# Reshaping a nanobody against YloU

The target is the putative alkaline shock family protein YloU, from Actinomycetes.

Target sequence: MGDEPTAADLVASAARSVPGVRDLHGGAMGEVATYLPGRRVAGVRVQDHRCSVHVVIDWEAGIAETAERVRAAVRPLVDGPVDVTVEDIADPAPAQDATGA

Starting nanobody, numbered sequentially along the chain: QVQLVESGGGSVQAGGSLRLSCAASGQTSSIISMGWFRQAPGKEREGVAALITVVGIAYYADSVKGRFTVSLDNAKNTVYLQMNSLKPEDTALYYCAANPIGGRGSWSPGGLDYWGQGTQVTVSA

A model of the two together, with the target as the first chain:
């Protein structure tokens, strides 16, 4: 209940905050995740010497540019290199449904 | 639960400056990112500036780079948007927005988990 954020939580949230990132992606079989008590953080693996982040980006976003932004945002939160994988490019969002959202 | 309250909007002539403020209250320790969106009449809501608060990294829309600066006063849980060299095209309702740790929002169209009520900025020619 009074949970402190884990490294995986911070990494996931930072990645989502990068403009151009639509979502995290757990891999084709859901294999990319960090498992925590009673929950999991899809799309993030934080290991002793590396961090892997798998994302879906918006279709207008530059792939290399967005991946680098994710890497830069995550790097201060972890020890070691950050590997970013773009799993998919999202179709343009149907923005008309975002009224009041 | 987090509440966001914007202030600082108003009317200004082109070339002028305004500073918007967004004060966060409630469970603010859970906030990972804050920033600003805007919506002009007849246009889609667009991201203006985002700040990943825990690492201090900022992003800007191309249309505002070099003119707008986002910053954080961590002691007050307040994010600012300094808007310089304002143009009539900057006229819009400006919204503060935030994501908590574990939130599902994104800085793409679709929005974030927490939103303010908006503050109007009007730039006359």
């Amino acid at each position: 209940m009074g949970d402190e954020p884990t490294a995986a939580d911070l990494v996931a949230s930072a990645a989502r905050s990068v403009p151009g990132v639509r979502d995290l992606h757990g891999g084709a079989m859901g294999e990319v995740a960090t498992y925590l008590p009673g929950r999991r953080v899809a799309g993030v693996r934080v290991q002793d010497h590396r961090c892997s982040v798998h994302v879906v980006i918006d279709w207008e976003a530059g792939i290399a540019e967005t991946a680098e932004r994710v890497r830069a945002a995550v790097r201060p939160l972890v020890d070691g290199p950050v590997d970013v994988t773009v799993e998919d490019i999202a179709d343009p969002a149907p923005a008309q449904d975002a009224t009041g959202a | 639960q987090v509440q966001l309250v914007e202030s600082g909007g108003g009317s200004v002539q082109a070339g002028g400056s305004l500073r918007l403020s967004c004060a966060a209250s409630g469970q603010t320790s859970s906030i990972i990112s804050m920033g600003w969106f805007r919506q002009a009449p007849g246009k889609e809501r667009e991201g203006v500036a985002a700040l990943i608060t825990v690492v201090g990294i900022a992003y800007y829309a191309d249309s505002v780079k070099g003119r707008f600066t986002v910053s954080l006063d961590n002691a007050k849980n307040t994010v600012y948007l300094q808007m310089n060299s304002l143009k009539p095209e900057d006229t819009a309702l400006y919204y503060c927005a935030a994501n908590p740790i574990g939130g599902r929002g994104s800085w793409s169209p679709g929005g974030l988990d927490y939103w303010g009520q908006g503050t109007q900025v009007t730039v006359s020619a």

Every structure here is modelled, and every verdict on binding is a prediction drawn from the modelled interface, not a measurement.

## CDR3 beside the Ser13 helix

Might changing the binder's glycine 102 to methionine weaken binding? Yes, far poorer binding is expected. Gly102, in CDR3, makes a backbone hydrogen bond to the target's Ser13, whereas the variant yields no reliable bound model. Glycine permits backbone shapes that other residues resist, so this version of the loop may struggle to fit a side chain.

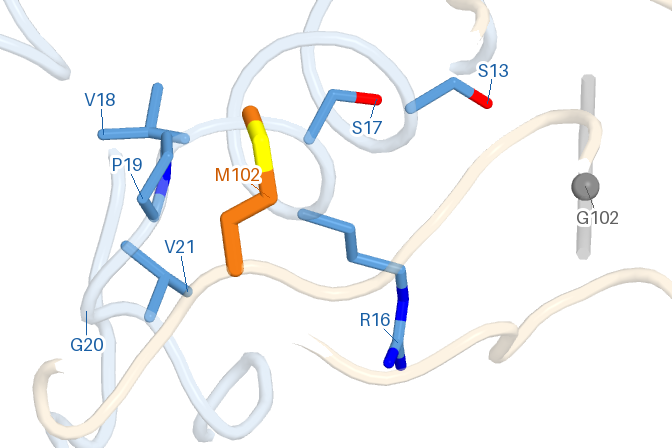
Glycine 102 to methionine, laid onto the earlier pose near target Ser13, Arg16 and Ser17, with the old side chain gray, the new one orange and target residues blue. Dashes in these pictures mark polar contacts in a single prediction; only those that persist from model to model count as bonds in the text.

What is the verdict on proline 100 to leucine, also in CDR3? Favourable: predicted binding improves. Both residues only graze the target's Ser13, but the binder's Trp107 gains a backbone-to-backbone hydrogen bond with target Arg16. Removing proline's rigid ring may let the loop settle differently. Leu100 is carried forward, and this becomes the best design so far.

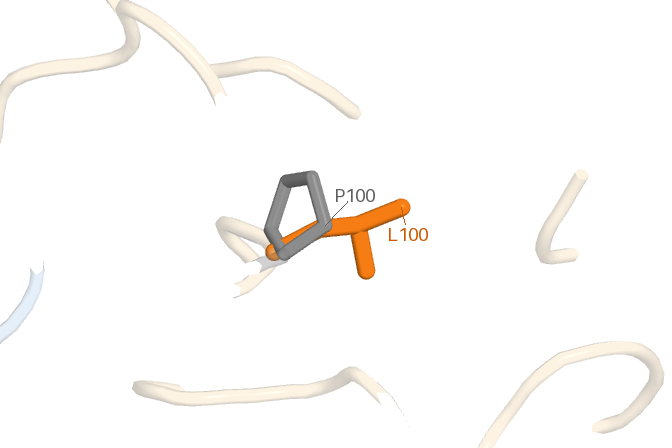
Proline 100 to leucine, with no target residue near enough to be drawn.

## Across the CDR loops

Is valine 55 to threonine likely to hurt the interaction? No, it is predicted to stay about the same. Either CDR2 side chain rests against the target's Pro76 and Leu77. Threonine has valine's branched shape, and its hydroxyl seems to bring neither benefit nor penalty. Val55 stays.

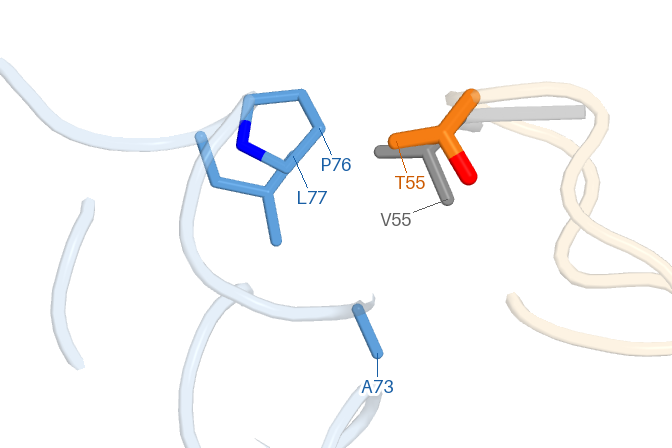
Valine 55 to threonine beside target Ala73, Pro76 and Leu77.

Up, down or flat: where does binding go with isoleucine 32 to methionine, serine 33 to glutamate, tyrosine 59 to phenylalanine and arginine 104 to threonine? Down, by prediction, and the binder shifts.

In CDR1, Met32 reaches beyond target Ser13 to Pro5 and Asp9, while Glu33 hydrogen-bonds to Ser13 as well as Ser17. In CDR2, Phe59 keeps target Val18 but trades Pro19 and Arg69 for Ala14, Ser17 and Ala73. Thr104 lacks the old backbone bond to target Arg16. The binder's Asp62 gains a salt bridge to Arg69, but its Val55 leaves Pro76 and its Ile101 leaves Leu10. The new contacts apparently do not repay the losses, and we keep the best design so far.

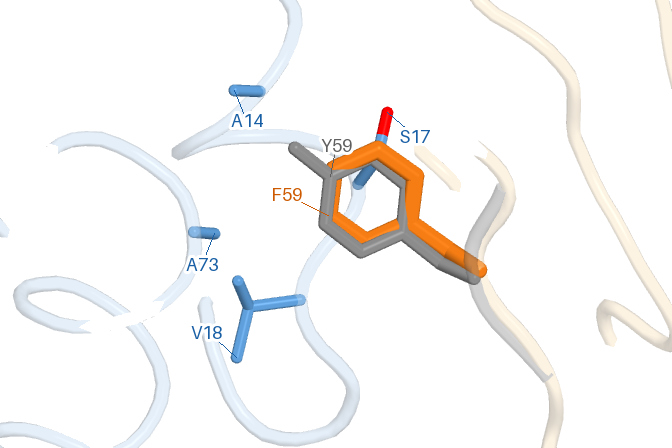
Tyrosine 59 to phenylalanine near target Ala14, Ser17, Val18 and Ala73, with the old binder laid onto the new pose.

Should we expect a boost from valine 55 to threonine, isoleucine 101 to valine, glycine 102 to serine and glycine 105 to glutamate? No, expect a steep decline, with no dependable bound structure. Ile101 had covered the target's Pro5, Asp9 and Leu10, Gly102 had bonded to Ser13, and Gly105 had brushed Arg16. Since Thr55 is tolerated alone, suspicion falls on the CDR3 substitutions, which shorten a hydrophobic side chain and probably stiffen the loop.

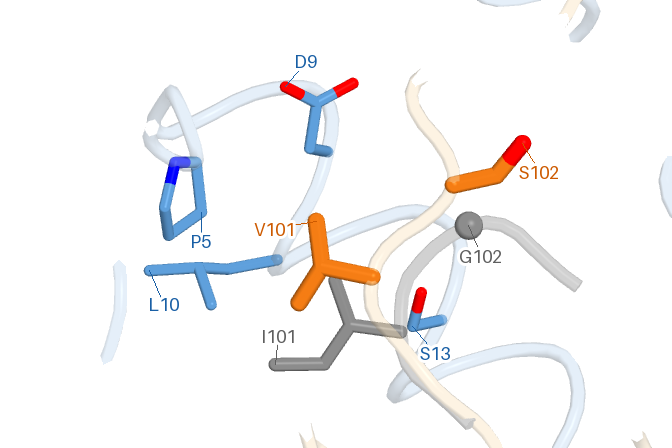
Isoleucine 101 to valine and glycine 102 to serine near target Pro5, Asp9, Leu10 and Ser13.

Does the binder attach better after asparagine 99 to glycine? No, it is predicted to attach less well. Asn99, in CDR3, only skims the target's Ser17, and glycine has no lasting contact. The larger changes lie nearby: binder Ser33 loses its hydrogen bond to Ser17, and binder Arg104 and Trp107 lose their backbone bonds to Arg16. A side chain at 99 may therefore help hold its neighbours in place.

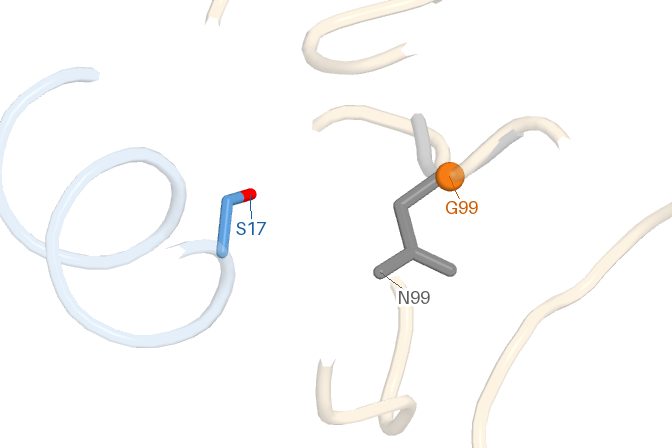
Asparagine 99 to glycine beside target Ser17.

Might isoleucine 32 to glycine, serine 33 to leucine, isoleucine 52 to alanine and tyrosine 59 to valine give poorer binding? Yes, much poorer binding is expected, in a different pose. Binder position 32 leaves the target's Ser13, and positions 33 and 52 leave Ser17, all ending up near Leu77. Val59 lies against target Pro5 and Leu10, having abandoned Val18, Pro19 and Arg69. Shrinking several side chains while removing a hydroxyl at 33 plausibly erases the shape that locates the binder.

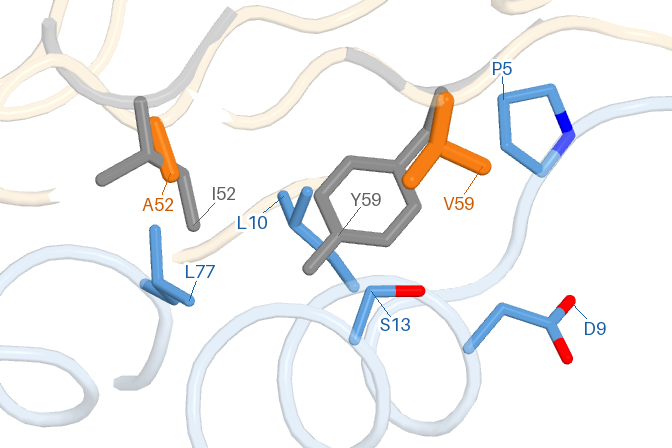
Tyrosine 59 to valine and isoleucine 52 to alanine near target Pro5, Leu10 and Leu77, with the old binder laid onto the new pose.

## The CDR3 glycines and their surroundings

What is the verdict on glycine 105 to alanine? Unfavourable, with weaker predicted binding. Both residues make only glancing contact with the target's Arg16, so the contacts do not explain the result. The loop may prefer a backbone shape that comes more easily to glycine.

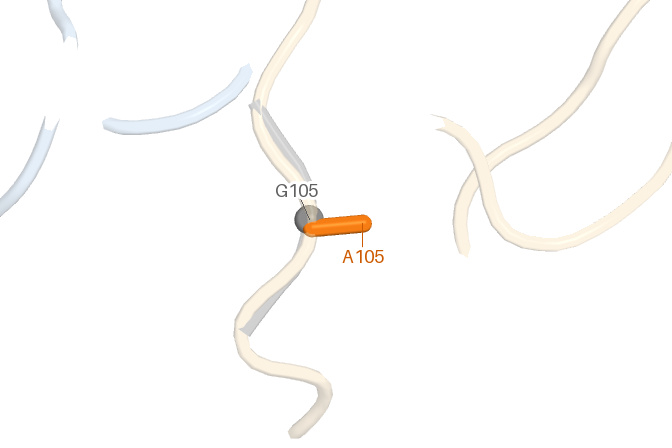
Glycine 105 to alanine, with no target residue close enough to appear.

Are valine 54 to isoleucine, asparagine 99 to threonine, glycine 102 to serine and glycine 103 to alanine likely to hurt together? Yes, the model suggests they do. Ile54, in CDR2, adds target Leu10 to the existing Leu77 contact, and Thr99 still just brushes Ser17. Ser102 loses the backbone bond to target Ser13, which the binder's Ile101 picks up, while Ala103 grazes Arg16 but no longer Ser13. Replacing adjacent glycines may strain the loop, though no substitution is isolated here.

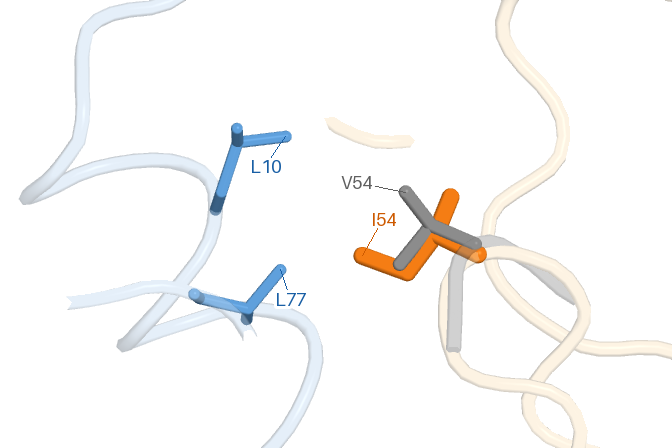
Valine 54 to isoleucine beside target Leu10 and Leu77.

## Around target Ser17, Val18 and Pro19

Up, down or flat for tyrosine 59 to aspartate? Sharply down, by prediction. Tyrosine lies across the target's Val18, Pro19 and Arg69. Aspartate keeps Pro19 and forms a salt bridge with Arg69, but loses Val18. Binder Ser106 and Ser108 gain hydrogen bonds to the target's backbone, while Arg104 and Trp107 lose theirs to Arg16. A charge pair seems a poor exchange for a broad ring on this partly hydrophobic patch.

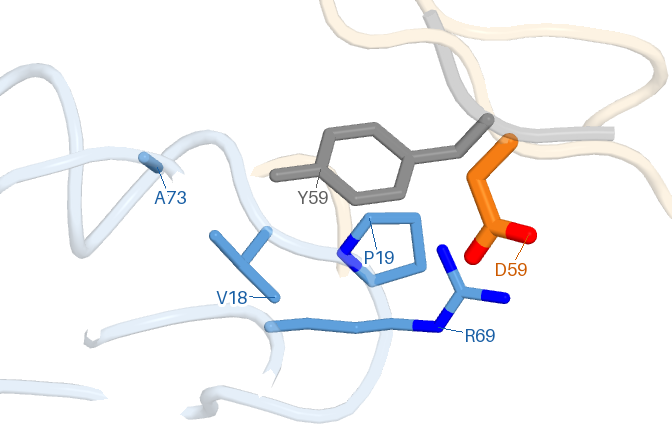
Tyrosine 59 to aspartate near target Val18, Pro19, Arg69 and Ala73.

Should we expect gains from isoleucine 52 to tyrosine, tyrosine 59 to valine, asparagine 99 to histidine and isoleucine 101 to leucine? No, a large loss is predicted, and the model finds no convincing placement. Rings replace the binder's Ile52 and Asn99, both beside target Ser17, and may crowd it. Meanwhile the ring over target Val18 and Pro19 disappears, and the side chain against Pro5, Asp9 and Leu10 changes shape. Any of these could contribute.

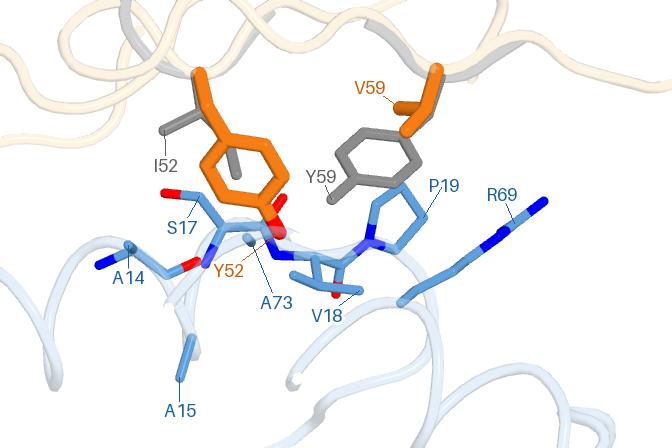
Isoleucine 52 to tyrosine and tyrosine 59 to valine, laid onto the earlier pose near target Ser17, Val18, Pro19 and Arg69.

Does serine 33 to arginine make the binder attach better? No, it is predicted to attach far less well, with no trustworthy complex. The small serine had hydrogen-bonded to the target's Ser17. Arginine may be too bulky here, and it would bring positive charge toward the target's Arg16.

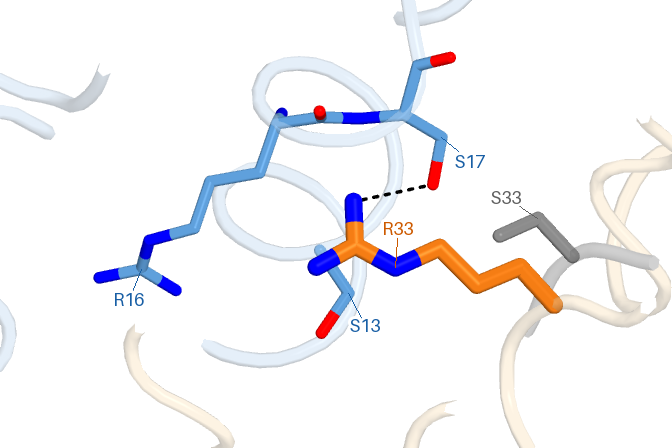
Serine 33 to arginine near target Ser13, Arg16 and Ser17.

Might tyrosine 59 to leucine bind more poorly? Yes, far poorer binding is expected, and no credible pose emerges. Leucine is hydrophobic, but it lacks the flat ring and hydroxyl of the residue that spanned target Val18, Pro19 and Arg69. Taken with the aspartate variant, this suggests that the patch needs tyrosine's particular shape and reach.

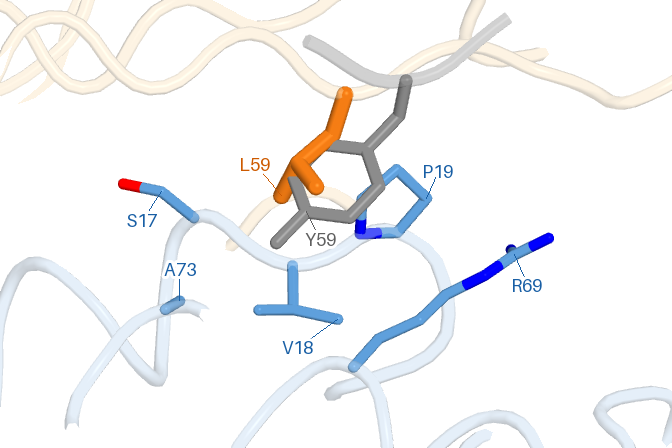
Tyrosine 59 to leucine near target Val18, Pro19 and Arg69.

What is the verdict on valine 55 to phenylalanine, isoleucine 57 to lysine, tyrosine 59 to phenylalanine and tryptophan 107 to arginine? Strongly unfavourable in the prediction, which settles on no reliable complex. Phe55 adds bulk where valine met target Pro76 and Leu77, and Phe59 drops the hydroxyl. Lys57 puts a charge where isoleucine skimmed target Ala72 and Ala73. Arg107 replaces a ring that lay against target Ser17. Extra positive charge may suit a face bearing Arg16 and Arg69 poorly, but the effects cannot be separated.

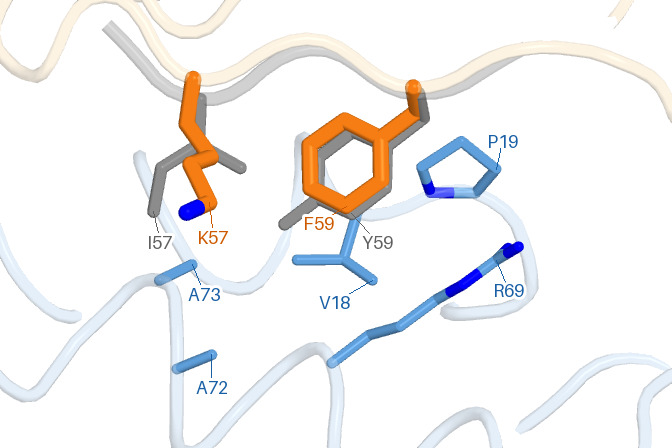
Tyrosine 59 to phenylalanine and isoleucine 57 to lysine, laid onto the earlier pose near target Pro19, Arg69, Ala72 and Ala73.

## From target Pro5 to Arg16

Is glycine 102 to methionine likely to hurt now that the binder carries Leu100? No, it is predicted to help. Methionine gives up glycine's backbone bond to target Ser13 and lies against Pro5 and Asp9. The binder's Gly103 and Gly105 gain backbone bonds to Arg16, while its Arg104 loses one.

The earlier Met102 variant differs only in having proline at 100. Leucine there probably frees the loop to place the long, flexible methionine on the target. Met102 joins Leu100 in the best design so far.

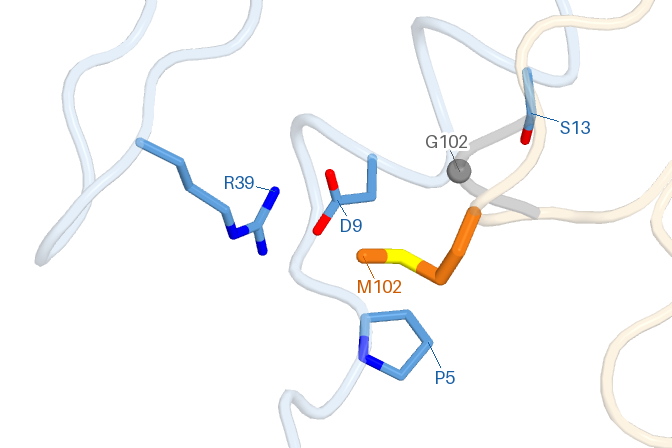
Glycine 102 to methionine near target Pro5, Asp9, Ser13 and Arg39.

Up, down or flat with isoleucine 52 to phenylalanine, valine 55 to leucine, methionine 102 to histidine and tryptophan 107 to phenylalanine? Far down, the model predicts, and the pose shifts. Phe52 spreads from target Ser17 to Ser13, Ala14 and Leu77, and Leu55 keeps Pro76 and Leu77. However, His102 loses target Pro5, Phe107 loses Pro19, and the binder's Ile101 loses Leu10. Added bulk in CDR2 may displace the binder just as the CDR3 substitutions reduce its hydrophobic cover.

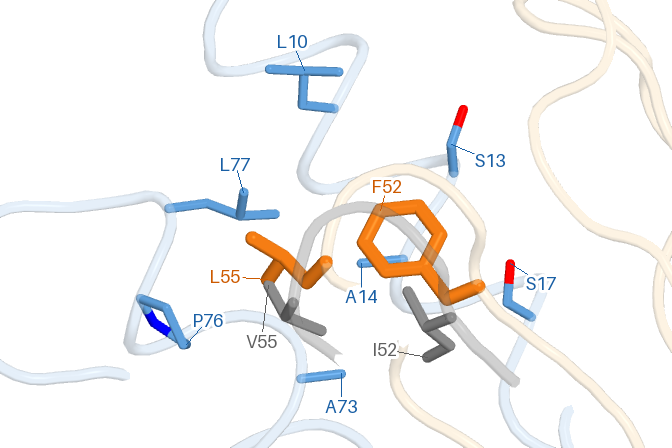
Isoleucine 52 to phenylalanine and valine 55 to leucine near target Ala14, Ser17, Pro76 and Leu77.

Should we expect asparagine 99 to leucine to boost binding? No, expect little change. Leucine sits more fully against the target's Ser17, but binder Ile32 loses target Ala14. The backbone bonding to target Arg16 passes from Gly103 and Gly105 to Arg104, whose positive charge now lies close to that of Arg16. Gains and losses appear to cancel, and Asn99 stays.

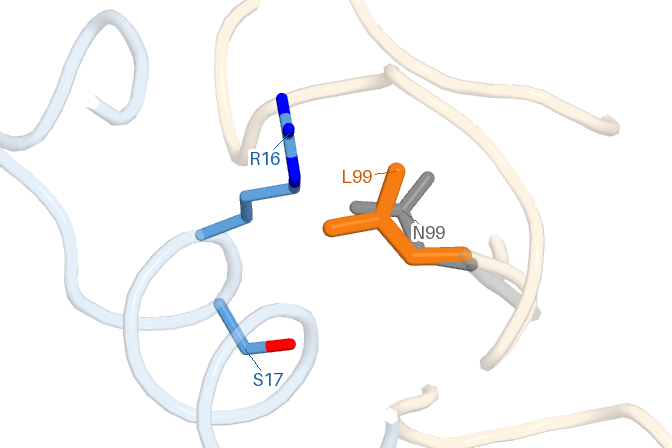
Asparagine 99 to leucine beside target Arg16 and Ser17.

Does the binder attach better with asparagine 99 to leucine, arginine 104 to serine, serine 108 to threonine and leucine 112 to methionine? Yes, it is predicted to attach better. Leu99 again rests against target Ser17, and the same Ile32, Gly103 and Gly105 contacts go. Ser104 makes a backbone bond to target Arg16, which Arg104 only grazes in the best design so far. Positions 108 and 112 have no steady target contact before or after.

Because Leu99 alone is neutral, relief of charge repulsion at 104 is an attractive explanation, though Thr108 and Met112 could act indirectly. All these substitutions are kept.

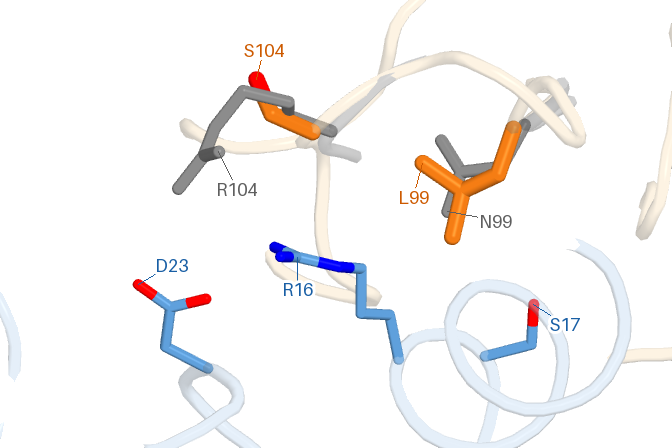
Asparagine 99 to leucine and arginine 104 to serine near target Arg16, Ser17 and Asp23.

## What YloU wants from a binder

That variant is the best overall, with a confidently modelled interface and far better predicted binding than the start. Its substitutions all lie in CDR3: Leu99, Leu100, Met102, Ser104, Thr108 and Met112.

Final sequence: QVQLVESGGGSVQAGGSLRLSCAASGQTSSIISMGWFRQAPGKEREGVAALITVVGIAYYADSVKGRFTVSLDNAKNTVYLQMNSLKPEDTALYYCAALLIMGSGSWTPGGMDYWGQGTQVTVSA

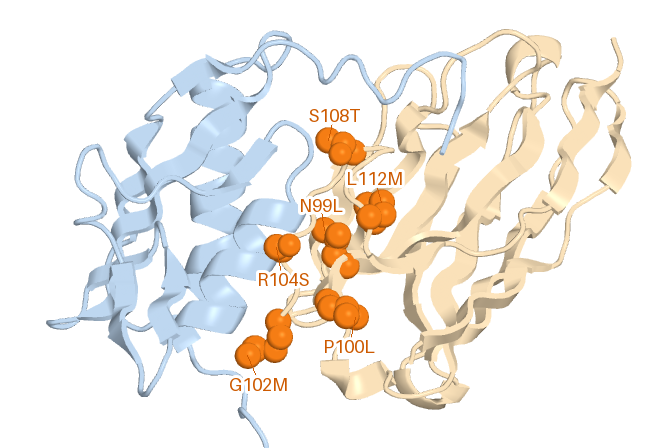
The whole final complex, with the target pale blue, the binder pale orange and side chains that differ from the start shown as orange spheres.

The predictions favor keeping the CDR1 and CDR2 footprint. The binder's small, polar Ser33 bonds to target Ser17, with the aliphatic Ile32 and Ile52 against the same helix. Tyr59 spans target Val18, Pro19 and Arg69, and a compact valine or threonine at 55 meets Pro76 and Leu77.

In CDR3, they favor hydrophobic Ile101 and Met102 over the target's Pro5 and Asp9, provided Leu100 accompanies the methionine. Target Arg16 is held through backbone hydrogen bonds, apparently best with an uncharged residue at 104, while binder Trp107 covers Ser17 and Pro19.

They argue against replacing Tyr59 or Gly105, stripping the side chain from 99, and putting arginine at 33. Less certainly, they discourage rings at 52 and added positive charge facing the target's arginines.